# Fitting a minibinder to a TUDOR domain

How do you grip a surface where aromatic rings sit among charged side chains? The rings offer places to pack, but covering them can strip water from nearby charges, which then need partners. That is the problem posed by our target, the hypervirulence associated protein TUDOR domain-containing protein from the Enterobacter cloacae complex.

Here is the target sequence: MEFKKGDVVTWSSQAAGSWKTKTGVITEVWEYKKQTRYTVKVDPKEGSTAKPKFYYPRTSALQKVS

And here is our 85-residue starting minibinder: GNSPYKFLIRFAVPKPEKIARRIAESVAKEVISKFKIKKYKFSMIKKGKNTFVGLLIPEIYQKHIVDIQDLILKNYGIDADVELQ

A model of the two together, with the target as the first chain:
């Protein structure tokens, strides 16, 4: 499955203190040893002063939203 | 910011606390040894049936991140996420 910069994706993250689905936008597509990998930006909740967070999810965990 | 730490490698172990701790420590030791990581922070928090594990490493190890995720998956069956700090 391939994605591109600007795609909105979801994945389940175990590292957020629970099994929660994260949704974010792909901001970079890069390659590592024949693997296509993605940087995903997750915006903070509406009204928060927090900065966006960036993740390197495994590609197999990603699903396109739109 | 000012911290050298950049990558928070995160995963969950759905096992009783003692077993989960042993697995988490084994993962951390193997990663640290294989990739010769000299500086790191390690944390565990139990919530419900899961132990949530964090291994925080400096930016200089960026070239190893994918191999670290692959090692954890192959050797432990654990799907680790990486949050950039």
């Amino acid at each position: 499955m391939e994605f591109k910069k600007g795609d909105v994706v979801t994945w389940s993250s175990q590292a957020a203190g629970s099994w929660k689905t994260k949704t974010g936008v792909i901001t970079e597509v890069w390659e590592y040893k024949k693997q296509t990998r993605y940087t995903v930006k997750v915006d903070p909740k509406e009204g928060s002063t927090a900065k966006p967070k960036f993740y390197y999810p495994r590609t197999s965990a990603l699903q396109k939203v739109s | 910011g000012n911290s050298p730490y950049k990558f928070l490698i995160r995963f969950a172990v759905p096992k009783p606390e003692k077993i989960a701790r042993r697995i988490a420590e084994s993962v951390a030791k193997e990663v640290i040894s294989k990739f010769k990581i000299k500086k790191y922070k390690f944390s565990m928090i139990k919530k419900g049936k899961n132990t949530f594990v964090g291994l925080l490493i400096p930016e200089i190890y960026q070239k190893h991140i994918v191999d670290i995720q692959d090692l954890i998956l192959k050797n432990y069956g654990i799907d680790a996420d990486v949050e950039l700090q």

Every structure and binding outcome here comes from computation rather than experiment. Each variant changes the binder and is compared with the best design so far, which I call the reference.

## p.Phe7Tyr

The short version for p.Phe7Tyr: essentially no change in predicted binding. Either ring on the binder's first strand rests against target Tyr56, so the hydroxyl seems to add little. We keep phenylalanine.

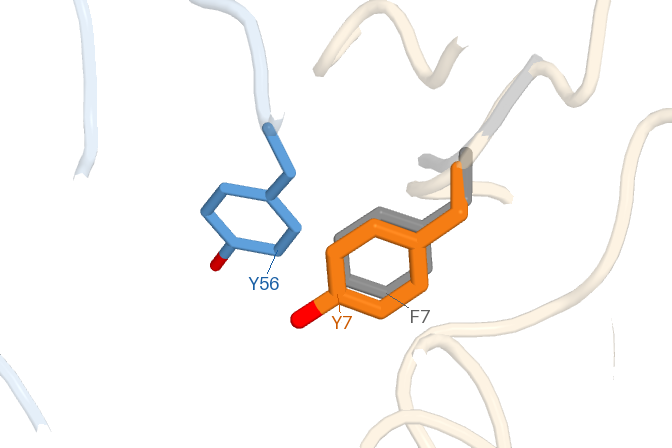
Here is p.Phe7Tyr beside target Tyr56, with the old side chain gray, the new one orange and target residues blue. Throughout, dashed lines are the polar contacts of just the one model drawn; the text counts only contacts that most of the models share.

## p.Asp70Phe

The change p.Asp70Phe is predicted to impair binding. On the binder's second helix, aspartate hydrogen-bonds to target Gln35 and forms a salt bridge with target Arg58. Phenylalanine can do neither and finds no lasting packing in exchange, which plausibly explains the loss.

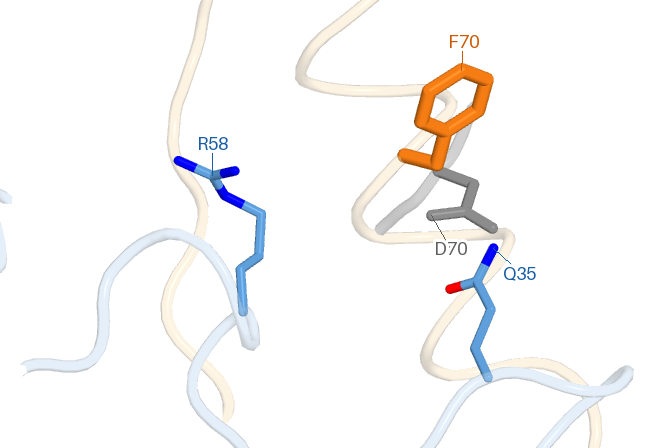
We see p.Asp70Phe with target Gln35 and Arg58.

## p.Arg10Gln and p.Glu83Ile

If I had to sum up the prediction for p.Arg10Gln with p.Glu83Ile in a word, it'd be worse. Glutamine removes a first-strand positive charge near target Lys22. On the fourth strand, isoleucine still touches target Tyr55 but gives up glutamate's hydrogen bond to it and salt bridge to target Lys53. Those losses may outweigh any relief from repulsion.

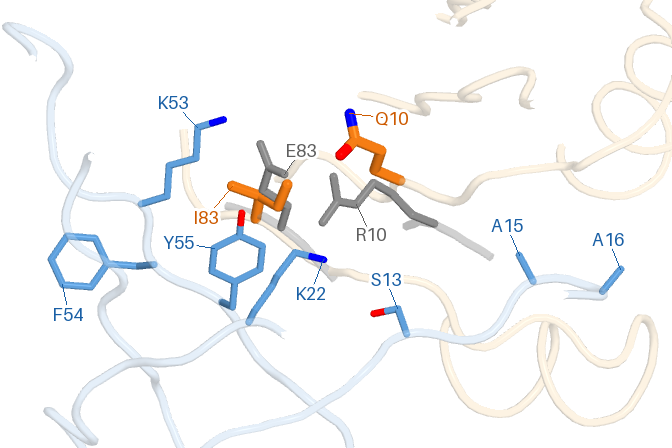
This shows p.Arg10Gln and p.Glu83Ile with target Lys22, Lys53 and Tyr55.

## p.Phe11Thr and p.Val82Trp

The short version for p.Phe11Thr with p.Val82Trp: far worse predicted binding. In the reference, binder Phe11 only grazes target Gln14 and Ala15, while binder Val82 pairs backbone to backbone with target Tyr56 and packs against it. The variant cannot be placed reliably. Tryptophan might crowd that pairing, or threonine might unsettle the fold.

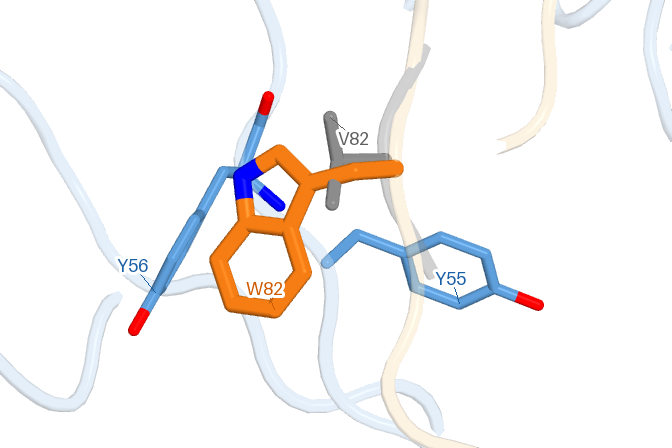
Here p.Val82Trp is laid onto the earlier design's pose, beside target Tyr55 and Tyr56.

## p.Tyr5Glu and p.Asp67Glu

Combining p.Tyr5Glu and p.Asp67Glu is expected to impair binding. Binder loop position 5 has no stable target contact either way, and both acids at helix position 67 engage target Tyr32 and Lys33. Elsewhere, binder Asp70 loses target Gln35, and binder Leu84 loses target Tyr55 and Tyr56. Perhaps the interface shifts, but I can't blame either change alone.

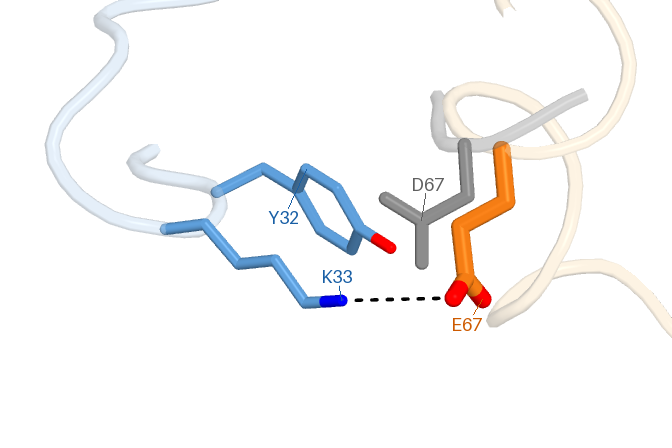
We see p.Asp67Glu with target Tyr32 and Lys33.

## p.Asp67Asn and p.Gln69His

Summing up p.Asp67Asn with p.Gln69His, the prediction is much worse. On the reference's second helix, Asp67 pairs with target Lys33, and Gln69 hydrogen-bonds to target Arg37 and the target Tyr56 backbone. Removing the charge and swapping a flexible amide for a ring could disrupt these links, though there is no trustworthy complex to inspect.

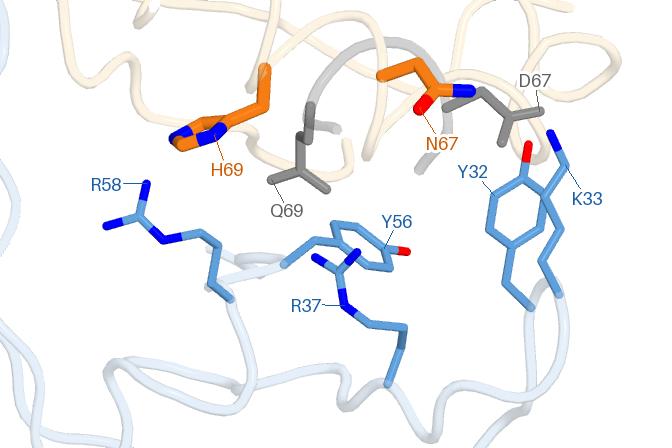
This shows p.Asp67Asn and p.Gln69His with target Tyr32, Lys33, Arg37 and Tyr56.

## p.Ala12Ser and p.Glu83Tyr

The short version for p.Ala12Ser with p.Glu83Tyr: worse predicted binding. Serine adds polarity where binder Ala12 touches target Gln14, and tyrosine cannot reproduce glutamate's salt bridge to target Lys53. Either could matter, but the variant's placement is uncertain.

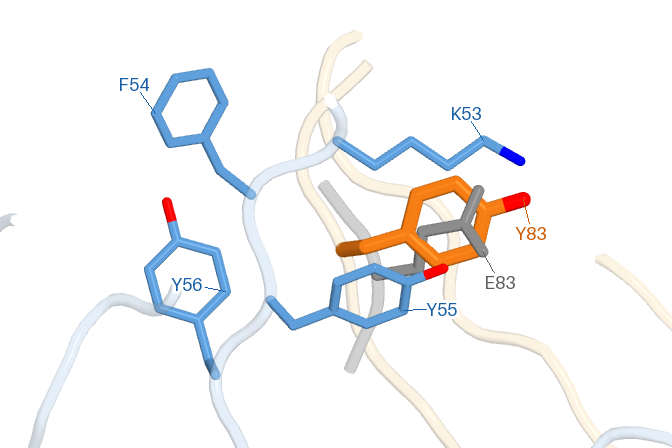
Here is p.Glu83Tyr with target Lys53 through Tyr56.

## p.Phe52Tyr

The change p.Phe52Tyr makes little difference to predicted binding. This third-strand ring loses its hold on target Gly17 and Ser18, while binder Glu83 gains packing against target Lys53, perhaps compensating. We keep phenylalanine.

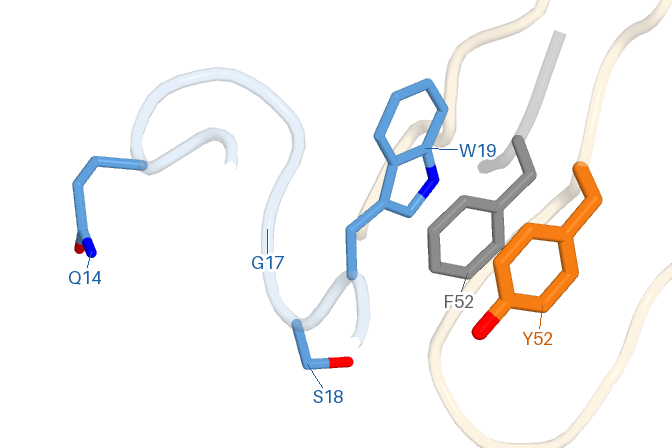
We see p.Phe52Tyr with target Gln14, Gly17, Ser18 and Trp19.

## p.Gln69Glu and p.Asp70Gln

If I had to sum up p.Gln69Glu with p.Asp70Gln, I'd say predicted binding is far worse. The acid moves one place along the helix, from a position that pairs with target Arg58 to one that hydrogen-bonds to the target Tyr56 backbone. No dependable pose emerges, suggesting that charge placement matters even when net charge is preserved.

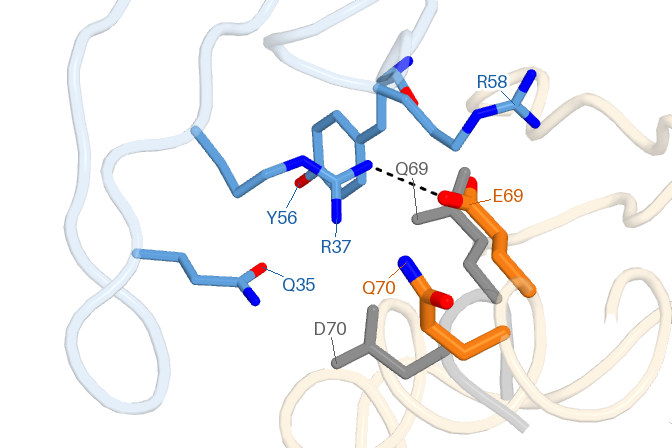
This shows p.Gln69Glu and p.Asp70Gln with target Gln35, Arg37, Tyr56 and Arg58.

## p.Asp70Ala and p.Asp81Asn

The short version for p.Asp70Ala with p.Asp81Asn: predicted binding is much weaker. Alanine cannot supply the polar links to target Gln35 and Arg58, and asparagine neutralizes the fourth-strand partner of target Trp11. Losing both acids may be costly, though the variant has no reliable placement. Our reference is still the starting design.

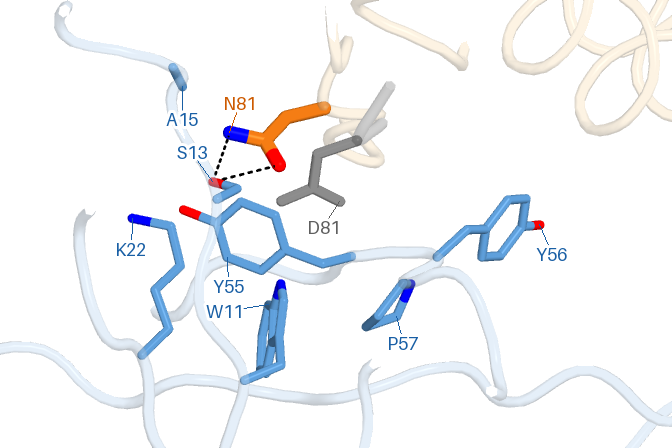
Here is p.Asp81Asn with target Trp11, Ser13, Lys22 and Pro57.

## p.Arg10Gln

On its own, p.Arg10Gln is predicted to improve binding greatly. Arginine holds a positive charge near target Lys22, whereas neutral glutamine settles against target Gln14. Binder Ala12 also gains contact with target Trp19. Relieved repulsion is the natural inference, and p.Glu83Ile now looks responsible for the earlier pair's loss. This variant becomes the reference.

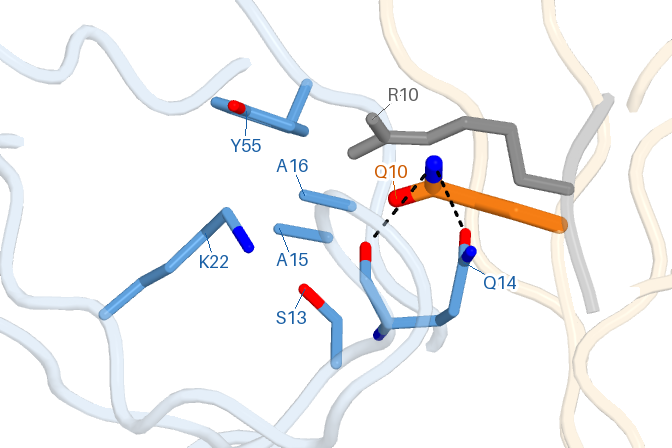
We see p.Arg10Gln with target Gln14 and Lys22.

## p.Phe52Tyr and p.Gln69Trp

In a word, the prediction for p.Phe52Tyr with p.Gln69Trp is worse. Binder Phe52 now lies against target Gln14, Gly17, Ser18 and Trp19; tyrosine reaches only target Ala16. Tryptophan spreads across target Tyr56, Pro57 and Arg58, with a backbone hydrogen bond to the last, but loses glutamine's bonds to target Arg37 and Tyr56. The new contacts apparently fail to compensate, and the reference stays.

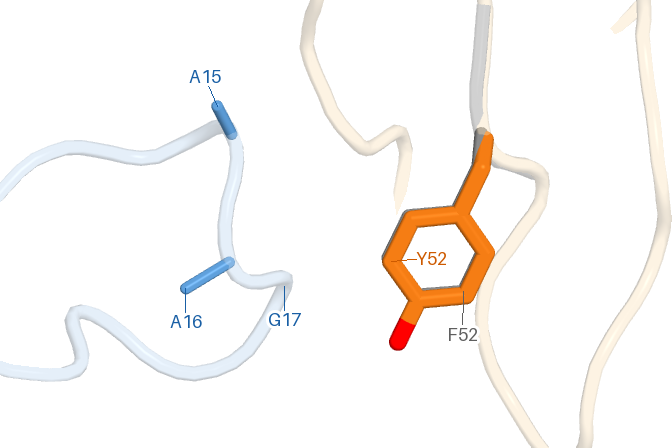
This shows p.Phe52Tyr near target Ala15, Ala16 and Gly17, with the old binder laid onto the new pose.

## p.Phe52Asp and p.Glu83Leu

The short version for p.Phe52Asp with p.Glu83Leu: worse modelled binding. Aspartate trades broad aromatic packing for contact with target Ala16 and a hydrogen bond to the target Gly17 backbone. Leucine touches target Lys53 and Tyr55 without glutamate's polar bonds. Either trade could hurt, and we keep neither.

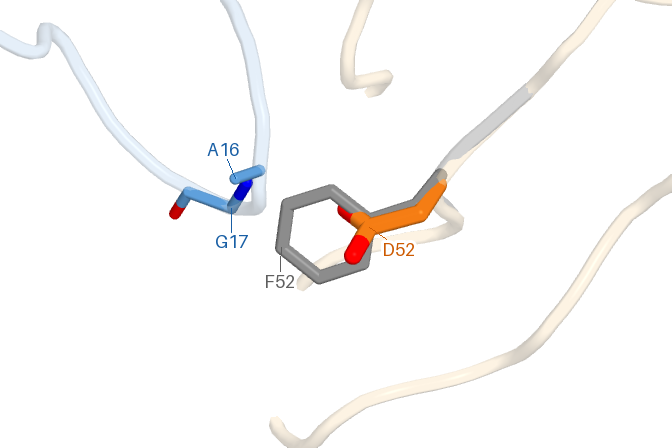
Here is p.Phe52Asp near target Ala16 and Gly17, with the old binder laid onto the new pose.

## p.Tyr61Lys and p.Gln62Arg

Combining p.Tyr61Lys and p.Gln62Arg is predicted to improve binding. Neither residue at binder loop position 61 holds the target. On the second helix, glutamine merely brushes target Tyr56, whereas arginine lies against target Trp30 and Tyr56 and forms a salt bridge with target Glu28. Its flat, charged tip suits rings beside an acid, though this pair doesn't isolate its effect. Both changes enter the reference.

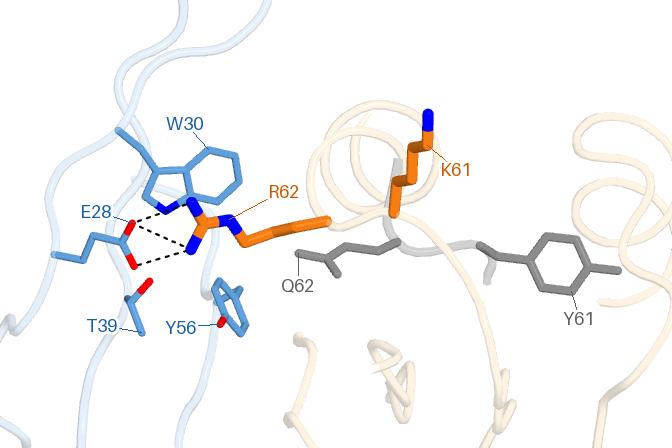
We see p.Tyr61Lys and p.Gln62Arg with target Glu28, Trp30 and Tyr56.

## p.Tyr5Gly and p.Pro14Phe

If I had to sum up the prediction for p.Tyr5Gly with p.Pro14Phe in a word, it'd be better. Neither loop position makes lasting target contact, before or after. Other contacts reshuffle, with the backbone of binder Val53 gaining a hydrogen bond to target Gln14, but they offer no clear explanation. We carry both changes forward.

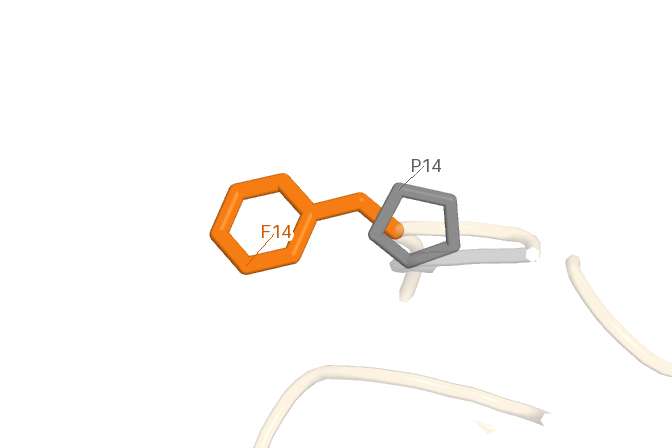
This shows p.Pro14Phe, with no target residue close enough to draw.

## p.Gln10Arg and p.Arg62Gln

The short version for p.Gln10Arg with p.Arg62Gln: worse predicted binding. Binder position 10 gives up packing against target Gln14 and only skims target Ala15, while binder position 62 loses its salt bridge to target Glu28. Both reversals may contribute, and the reference stands.

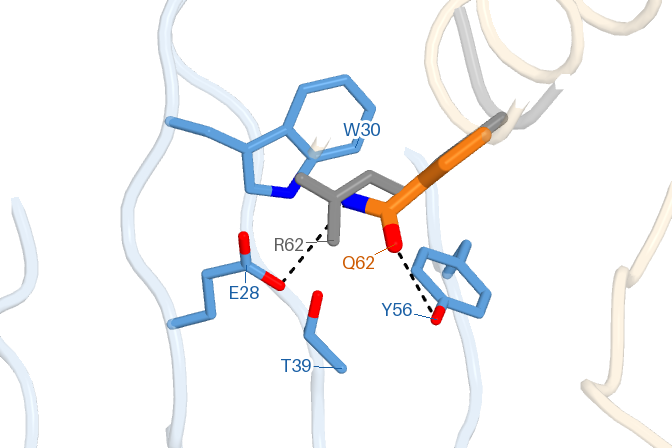
Here is p.Arg62Gln with target Glu28, Trp30 and Tyr56.

## p.Arg62Gln

Alone, p.Arg62Gln is expected to impair binding. Glutamine still touches target Trp30 and Tyr56, and even hydrogen-bonds to the latter, but the salt bridge to target Glu28 disappears. I infer that arginine's charge adds something beyond packing, and arginine stays.

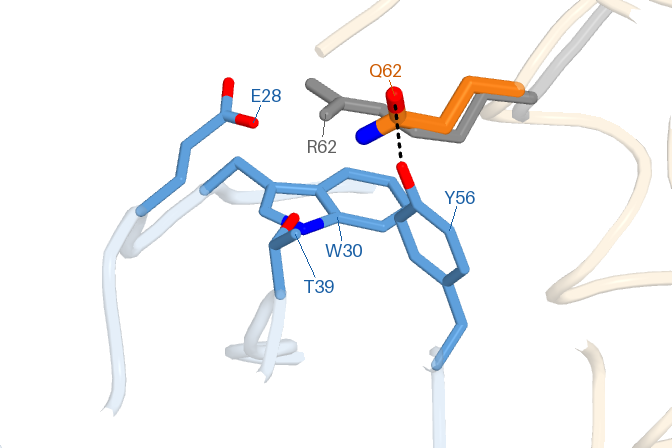
We see p.Arg62Gln with target Glu28, Trp30, Thr39 and Tyr56.

## What this target wants

The best design carries p.Tyr5Gly, p.Arg10Gln, p.Pro14Phe, p.Tyr61Lys and p.Gln62Arg. It is predicted to bind far better than the start, with a confidently modelled interface.

Here is its sequence: GNSPGKFLIQFAVFKPEKIARRIAESVAKEVISKFKIKKYKFSMIKKGKNTFVGLLIPEIKRKHIVDIQDLILKNYGIDADVELQ

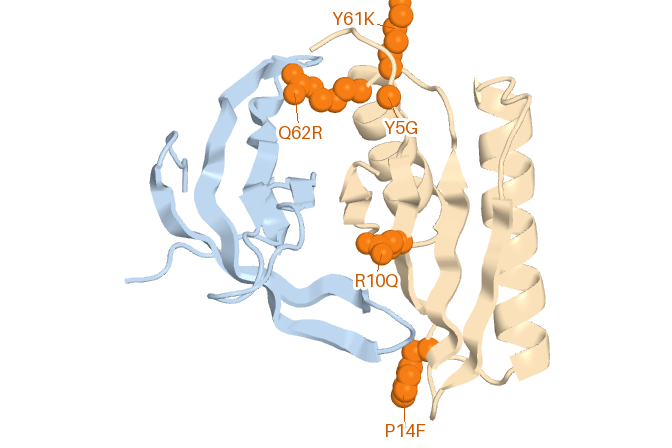
The whole complex shows the target in pale blue, the binder in pale orange and side chains that differ from the start as orange spheres.

The predictions favor a binder strand whose Val82 and Leu84 pair with the backbone of target Tyr56 and Phe54. Around it, nonpolar side chains supply packing: binder Phe7 against target Tyr56, binder Phe52 against target Trp19 and its neighbors, and binder Val66 against target Trp30 and Tyr32.

They also favor matching charges locally. The clearest cases are neutral binder Gln10 near target Lys22, positive binder Arg62 beside target Glu28, and acidic binder Asp70 facing target Arg37 and Arg58. Paired changes suggest, less directly, keeping the binder's amide at 69 and its acids at 67, 81 and 83, although binder Glu83 ends up bonded to target Tyr55 without its original salt bridge.

Finally, the predictions argue against a positive charge near target Lys22 and, more tentatively, against bulk at binder position 82. Aromatic as this surface is, they discourage trading a well-placed polar partner for a greasy side chain.